# Side-chain recognition between a nanobody and lumazine-binding protein

The target, a bacterial lumazine-binding protein: MSIEEKIEQVIDDLIQTATTYDISKLDNIYHDKLKVVMIDIDDNVNIADKETFKNIFKSKKEAGDPPMNTWAKYHKIDVDGTNAHVLLSRKNNLSGVNQILTLSIDLLFEDNRWQVIREVIFLRPDLE

The starting nanobody (both chains are numbered sequentially): EVQLVESGGGLVQAGGSLRLSCVASGIKLSPFFMAWYRQPPGNERDWVATILFGDPFPADSVKGRFTVSRDNAKNTLYLQMNSLEPEDTATYYCWDVPRGIWGQGTLVTVSS

Co-folded model of the target and the binder:
Amino acid sequence: MSIEEKIEQVIDDLIQTATTYDISKLDNIYHDKLKVVMIDIDDNVNIADKETFKNIFKSKKEAGDPPMNTWAKYHKIDVDGTNAHVLLSRKNNLSGVNQILTLSIDLLFEDNRWQVIREVIFLRPDLE
Amino acid sequence: EVQLVESGGGLVQAGGSLRLSCVASGIKLSPFFMAWYRQPPGNERDWVATILFGDPFPADSVKGRFTVSRDNAKNTLYLQMNSLEPEDTATYYCWDVPRGIWGQGTLVTVSS
Repeated sequence: MSIEEKIEQVIDDLIQTATTYDISKLDNIYHDKLKVVMIDIDDNVNIADKETFKNIFKSKKEAGDPPMNTWAKYHKIDVDGTNAHVLLSRKNNLSGVNQILTLSIDLLFEDNRWQVIREVIFLRPDLE
Repeated sequence: EVQLVESGGGLVQAGGSLRLSCVASGIKLSPFFMAWYRQPPGNERDWVATILFGDPFPADSVKGRFTVSRDNAKNTLYLQMNSLEPEDTATYYCWDVPRGIWGQGTLVTVSS
């Protein structure tokens, strides 16, 4: 399995884990220094750390929310030593309605595994 | 003490309007993810509307009638409810999603 295929598998696992609210698995995929930058259509920026972002999924699980949309389309996977970057699109219904996301994801190889250390998420309306 | 307190509920005639308020104390409202849920008498809690980065996302059952907004200077989330129907009768809760904090609820009763 190429390194790019391994990186793709990590992101596939992240999507499955997050959309089904598996908090313990999220804890292994996300690096302890994770930052998630969310940018909405009006260029408003919010930054969450690992615990804040995990708590979104924990809260949705406790509220009994159904699993979220898993659709994804990979655009680019780049690997440079112990760093990797993934550019992808997703359909996500975190808000309760479907949204299109463009995601820039950085990964770091540390502790003998690839971990997500940064996500930059551009939120867009889902124009059916 | 960190808490969310809803207010503005009450008895209203069908076709009427109410504005609910959710005031956060001891903490600022989540900057990016707040929601309203409601629990009709004897039923499960239902999603009503979400505000994500100031963008409102209403449930289909309330779309065009309910509007969610926030005023960060007042640390307050709002739910404007128009064209109320008897089926909107419920206890309404605000929810700080990233923090997992629910308010105590405010009762809305819509009479026919």

All structures and binding effects described here, however plausible, were computed rather than measured.

## Trial 1: V97Q/P98L

With V97Q/P98L in CDR3, predicted affinity fell relative to the starting design, which remained the template for further substitutions. Binder Val97 had made a backbone hydrogen bond to target Ser59, and Pro98 had rested against Ile56 in the same target helix. The variant could not be placed reliably. Losing proline's rigidity may have loosened the loop, but either substitution could have been responsible.

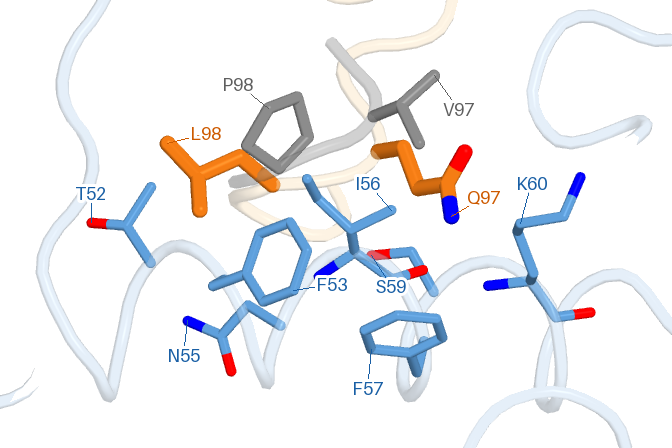
V97Q/P98L laid onto the earlier pose near target Ile56 and Ser59, with old side chains gray, new ones orange and target residues blue. The close-ups each come from a single predicted structure, whose polar contacts are dashed; the text goes by what most predictions agree on, which may be fewer bonds.

## Trial 2: P31A/F32N

The CDR1 pair P31A/F32N came out behind in the prediction and was dropped. Binder Pro31 had only grazed target Asn46, whereas Phe32 had bridged strand residues Met38 and Asn46 and helical Ile56. No dependable binding mode emerged. A small amide would cover this largely nonpolar patch poorly, although the loss of proline may also have mattered.

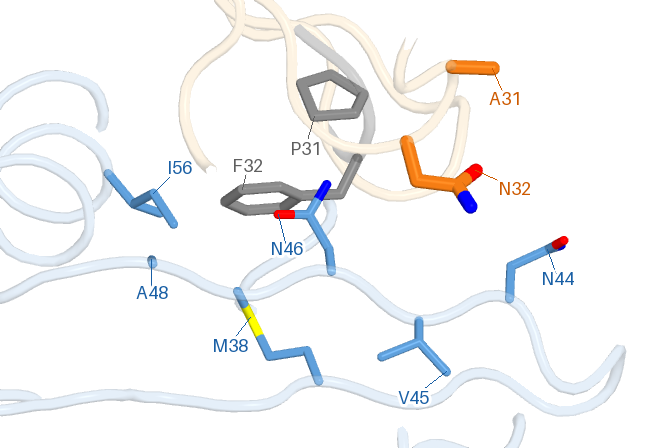
P31A/F32N beside target Met38, Asn46 and Ile56.

## Trial 3: D55S

D55S, in CDR2, raised predicted affinity and became part of the template. Binder Asp55 had held its negative charge close to target Asp40 and Asp42, while the neutral serine merely brushed Asp40. Relief of electrostatic repulsion was the likely benefit, and it apparently outweighed the loss of a hydrogen bond between framework Tyr37 and target Asp65.

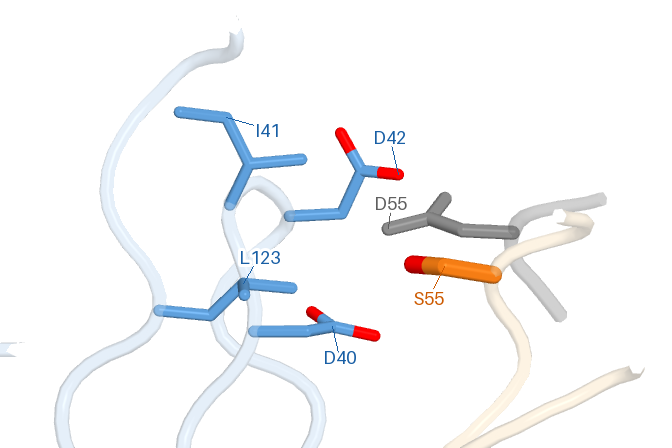
D55S next to target Asp40 and Asp42.

## Trial 4: F53L

Predicted affinity rose sharply with F53L, also in CDR2, and this variant became the template. The binder's phenylalanine had lain against target Met38 and Asn46. Leucine kept both, extended its reach to Ile39, Asp40, Asn44, Val45 and Leu123, and hydrogen-bonded through its backbone to Asn44. The bond from binder Tyr37 to target Asp65 also returned. A branched aliphatic group seemed to settle against these strands more closely than a broad, flat ring.

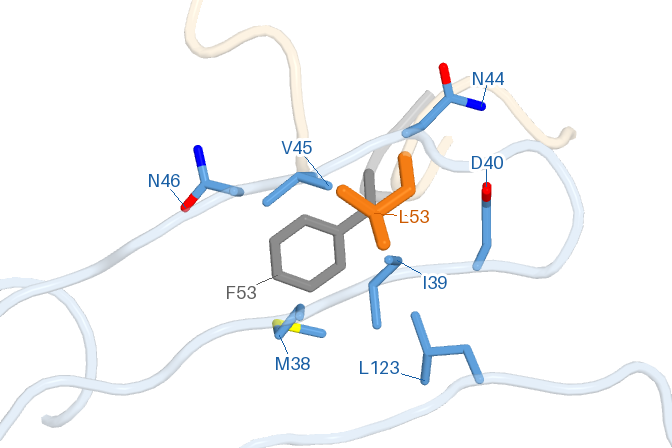
F53L among target Met38, Asp40, Asn44, Asn46 and Leu123.

## Trial 5: P98A

P98A left the prediction essentially unchanged, so the template kept its proline. Binder Ala98 preserved the contact with target Ile56 and added a backbone hydrogen bond to Asn55. In CDR2, binder Gly54 gained a backbone bond to target Asp40, while Leu53 lost its own to Asn44. Gains and losses appeared to cancel, and the proline ring was evidently dispensable.

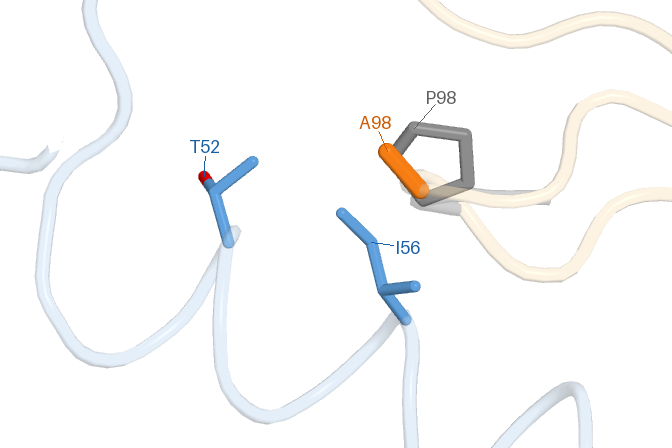
P98A near target Thr52 and Ile56.

## Trial 6: F32G/V97E

F32G/V97E was far inferior by the score and was discarded. The nanobody adopted a different pose. Binder Gly32 offered only a backbone hydrogen bond to target Asn46, where phenylalanine had covered Met38, Asn46, Thr52 and Ile56. Binder Glu97 left target Ile56 and Ser59 for Ala48 and Thr52, hydrogen-bonding to Thr52 and the Asp49 backbone but approaching the like charge of Asp49. The new polar bonds probably could not offset this repulsion and the lost nonpolar packing.

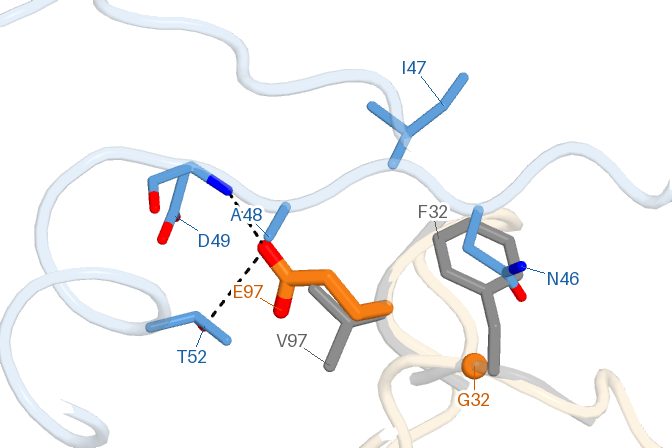
F32G/V97E near target Asn46, Asp49 and Thr52, with the old binder laid onto the new pose.

## Trial 7: F33L/L53P

Combining F33L in CDR1 with L53P lowered predicted affinity steeply, and the template stood. Binder Phe33 had spanned target Ile56 and Leu94, while Leu53 had fitted against the strands. The variant's position on the target was uncertain. Leucine might fall short of the ring's span, and proline restricts the backbone and removes its amide hydrogen, but these effects could not be separated.

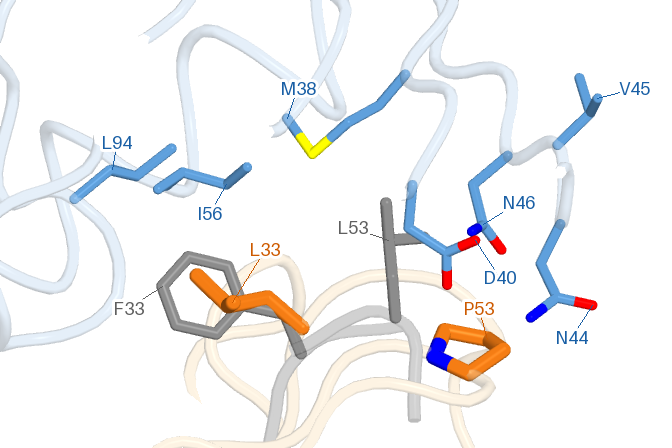
F33L/L53P with target Met38, Asn44, Ile56 and Leu94.

## Trial 8: V97M

On its own, V97M came out far behind in the prediction and was not adopted. Binder Met97 retained the backbone hydrogen bond to target Ser59, but its side chain lay along Ser59 and Lys60 instead of touching Ile56 as valine had. Binder Trp95 lost its contact with Lys60. The longer side chain may have competed with the tryptophan, though so modest a rearrangement hardly explained the size of the drop.

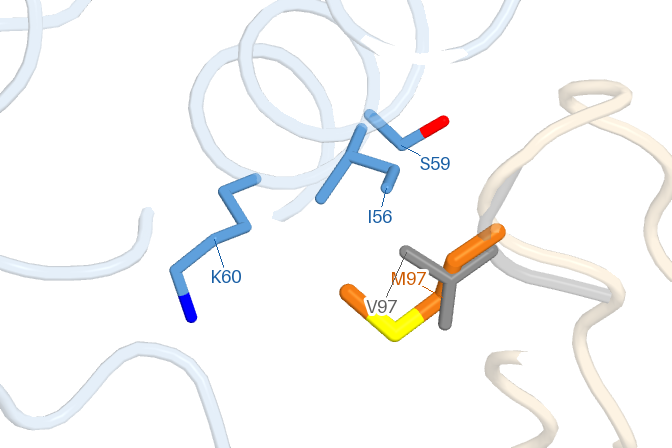
V97M against target Ile56, Ser59 and Lys60.

## Trial 9: L53F/P98T

Predicted affinity fell heavily with L53F/P98T, and neither substitution was kept. Binder Phe53 again reached only target Met38 and Asn46, with its backbone bond now going to Asn46. Binder Thr98 touched target Thr52 instead of Ile56, Phe32 slid from Met38 and Ile56 toward Ile47 and Ala48, and Tyr37 lost its bond to Asp65. The result agreed with the preference for leucine in trial 4, although threonine may have contributed.

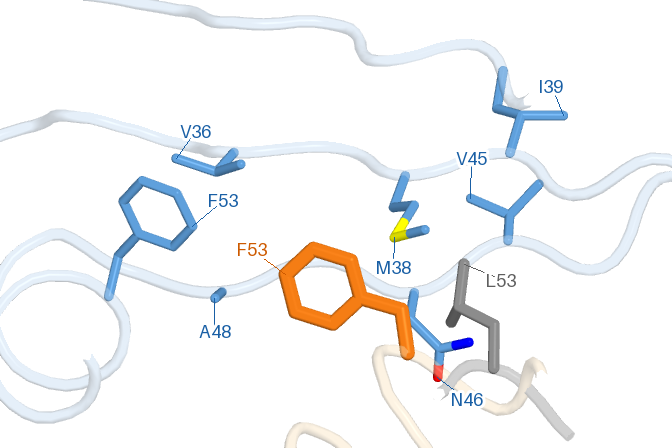
L53F beside target Met38, Val45 and Asn46.

## Trial 10: F32V/F33W

The adjacent substitutions F32V/F33W proved much inferior by the score, leaving the template as it was. The binder's paired phenylalanines had shared target Ile56, with Phe32 also reaching Met38 and Phe33 reaching Leu94. Their replacements gave no trustworthy complex. Both were still hydrophobic, so shape was the likelier problem: valine may have been too short, tryptophan too bulky, or both.

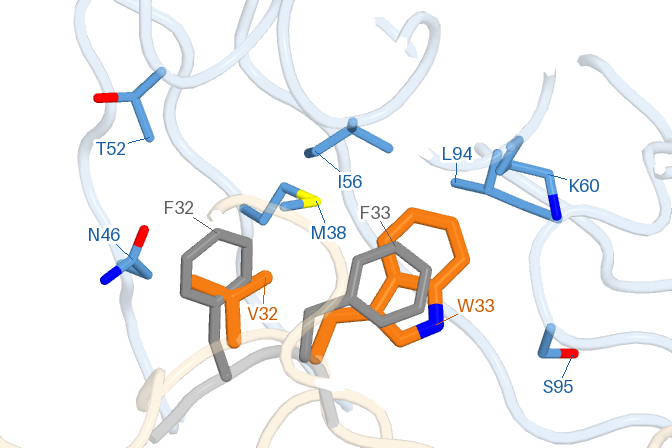
F32V/F33W near target Met38, Ile56 and Leu94.

## Trial 11: F57Q

F57Q, in CDR2, caused a large fall in predicted affinity and was set aside. Binder Phe57 had lain across target Ser95, Val97 and Gln99, where a loop leads into a strand. With glutamine, no convincing docking arrangement was found. A flexible, polar side chain presumably could not replace the ring's broad nonpolar face.

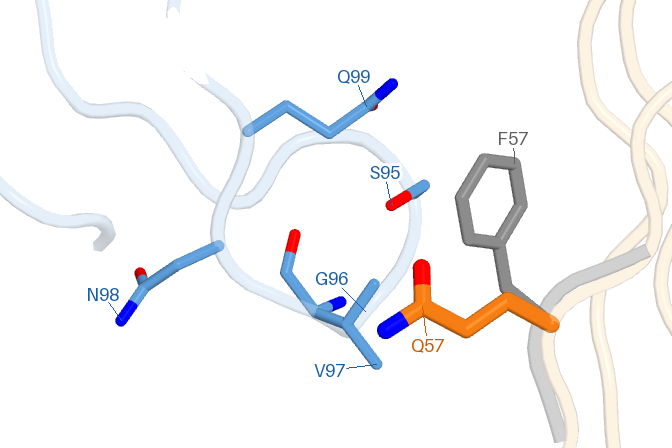
F57Q laid onto the earlier pose by target Ser95, Val97 and Gln99.

## Trial 12: F32I

With F32I the prediction was about level, and phenylalanine stayed in the template. Binder Ile32 held on to target Met38 and Asn46 but no longer reached Thr52 or Ile56, and binder Leu53 lost its backbone bond to Asn44. Position 32 therefore seemed not to require an aromatic ring, provided that a sizable hydrophobic group still covered the strand residues.

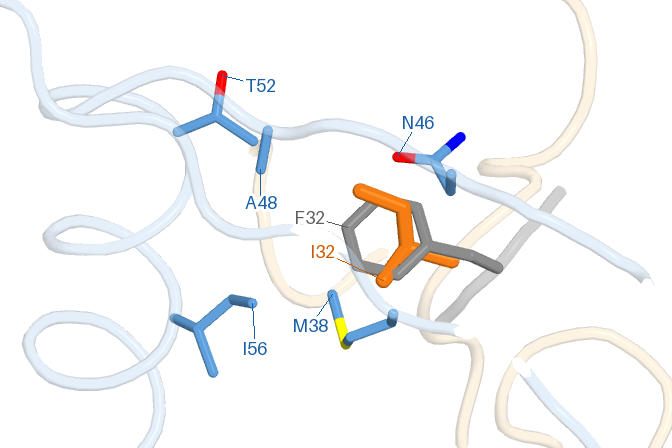
F32I with target Met38, Asn46, Thr52 and Ile56.

## Trial 13: L53A

L53A came out behind in the prediction, so leucine was retained. Binder Ala53 touched only target Met38 and Asn46, giving up leucine's wider contacts and the backbone bond to Asn44. Binder Tyr37 also lost its bond to target Asp65. Neighboring Leu52 made contact with target Met38, but a methyl group at 53 probably left too much of the site unfilled.

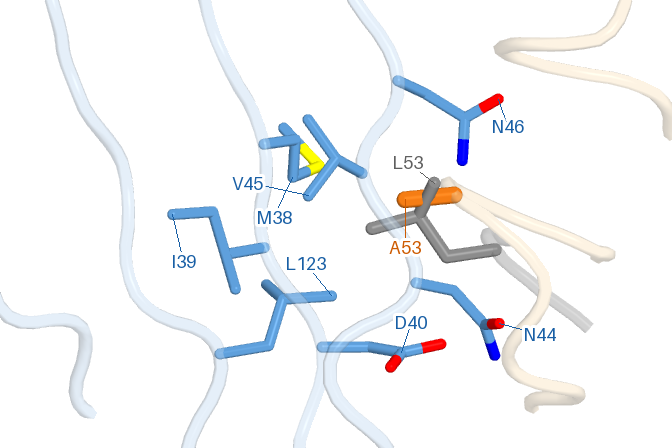
L53A among target Met38, Asp40, Asn44 and Leu123.

## Trial 14: L29N/V97M

Predicted affinity rose with L29N/V97M, and both substitutions entered the template. Neither leucine nor asparagine at CDR1 position 29 made steady contact with the target. Binder Met97 again lay along target Ser59 and Lys60, keeping the backbone bond, while Trp95 withdrew from both residues. In the framework, Tyr37 gained packing against target Ala63 and Asp65, and Arg45 hydrogen-bonded to the target's Glu62 backbone.

Because V97M alone had fared so poorly, Asn29 apparently made the difference, perhaps by altering loop conformation. Its contacts offered no explanation, and L29N was never tested alone.

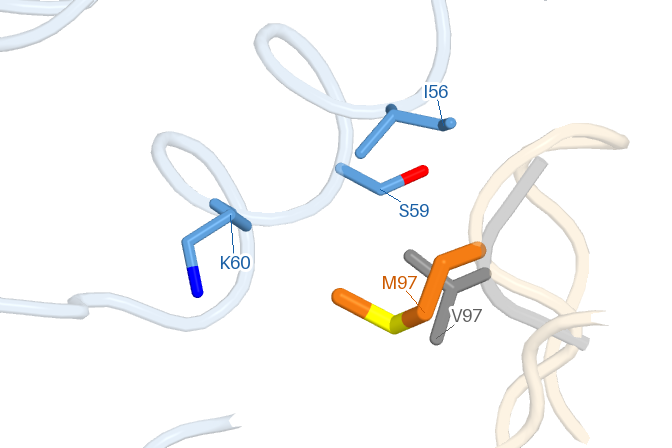
V97M alongside target Ile56, Ser59 and Lys60.

## Trial 15: F57K

F57K was markedly inferior to the new template by the score and was rejected. The binder's ring had still covered target Ser95, Val97 and Gln99, and with lysine the complex could not be modelled with confidence. Lysine's slender chain probably made a poor cover, and none of these residues offered an opposite charge.

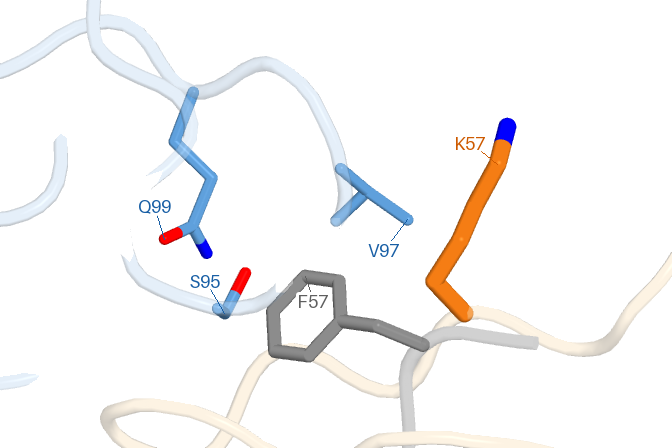
F57K near target Ser95, Val97 and Gln99.

## Trial 16: F32S/G100A

Under F32S/G100A, predicted affinity dropped a long way, and the template was kept. Binder Phe32 had covered the patch around target Met38 and Ile56, whereas Gly100 in CDR3 had only skimmed Ser59. The variant had no well-defined placement. Serine's lack of hydrophobic bulk was a plausible cause, echoing the asparagine and glycine variants, but each of these came with a second substitution.

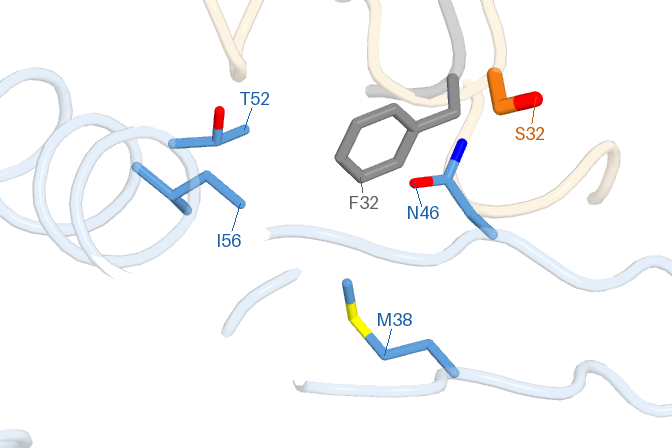
F32S beside target Met38, Asn46, Thr52 and Ile56.

## Trial 17: F33P/L53S

The pair F33P/L53S finished far behind in the prediction and was not carried forward. Binder Pro33 kept target Ile56 but lost Leu94. Binder Ser53 formed hydrogen bonds to target Asn46 and the Asn44 backbone, yet of leucine's packing partners it retained only Met38. The bond from binder Arg45 to target Glu62 also disappeared. Polar bonds seemed a poor exchange for the nonpolar contact lost at the two positions.

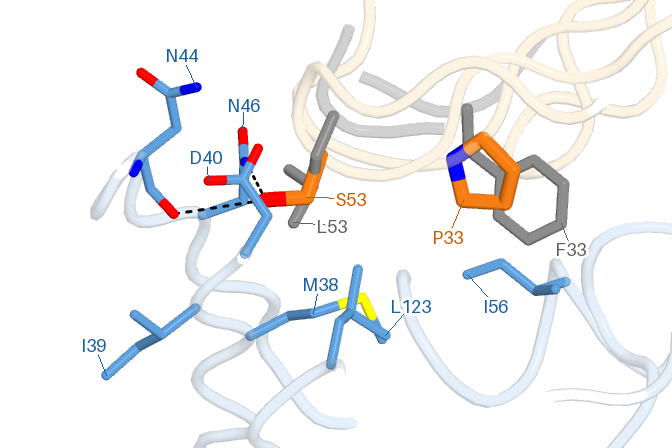
F33P/L53S with target Met38, Asn44, Asn46 and Ile56.

## Trial 18: F57V

F57V reduced predicted affinity greatly, and the template was unchanged. Binder Val57 touched target Val97 but reached neither Ser95 nor Gln99, and binder Leu53 lost its backbone bond to target Asn44. Taken with the glutamine and lysine results, this suggested that the site called for breadth as well as hydrophobicity.

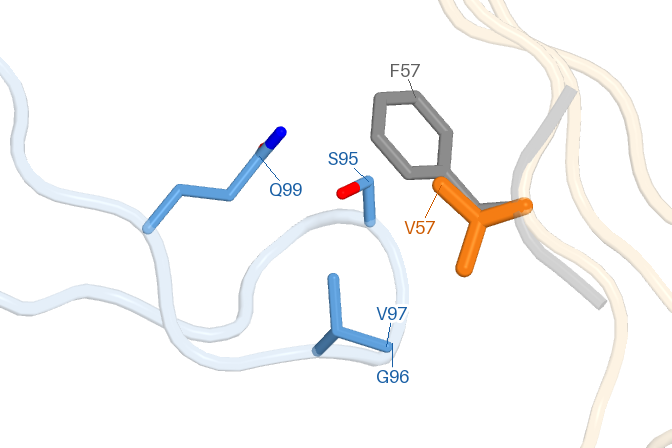
F57V by target Ser95, Val97 and Gln99.

## The resulting design and what the target favors

The best design came from trial 14 and carried L29N/F53L/D55S/V97M. Its interface was modelled with confidence, and it came out far ahead of the starting nanobody in the prediction.

Final sequence: EVQLVESGGGLVQAGGSLRLSCVASGIKNSPFFMAWYRQPPGNERDWVATILLGSPFPADSVKGRFTVSRDNAKNTLYLQMNSLEPEDTATYYCWDMPRGIWGQGTLVTVSS

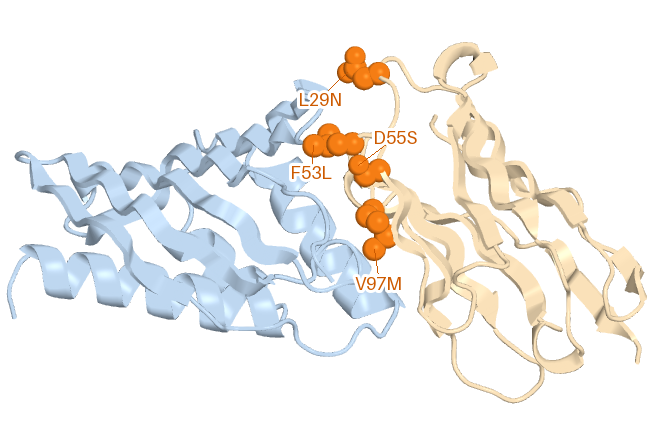
The final complex, with the target pale blue, the binder pale orange and side chains that differ from the start as orange spheres.

The predictions favored well-fitted hydrophobic side chains at the core of the interface. At binder position 53, leucine suited the target strands around Met38 and Asn44 better than phenylalanine or alanine. At 57, phenylalanine far surpassed glutamine, lysine and valine over target Ser95, Val97 and Gln99. Position 32 accepted phenylalanine or isoleucine against target Met38 and Asn46. Binder Phe33, bridging target Ile56 and Leu94, appeared worth keeping, though it was only changed in pairs.

Along the target helix, binder position 98 tolerated proline or alanine beside Ile56, while methionine at 97 was favored only together with Asn29. Binder Tyr37, Arg45 and Trp95 held the stretch from target Glu62 to Asp65, and Trp47 and Thr50 met the target loop from Ser95 to Val97, but none of these was varied.

The predictions argued against a negative charge at binder position 55, where neutral serine better suited target Asp40 and Asp42. They also disfavored trading broad nonpolar contacts for small or polar side chains, even when new hydrogen bonds formed.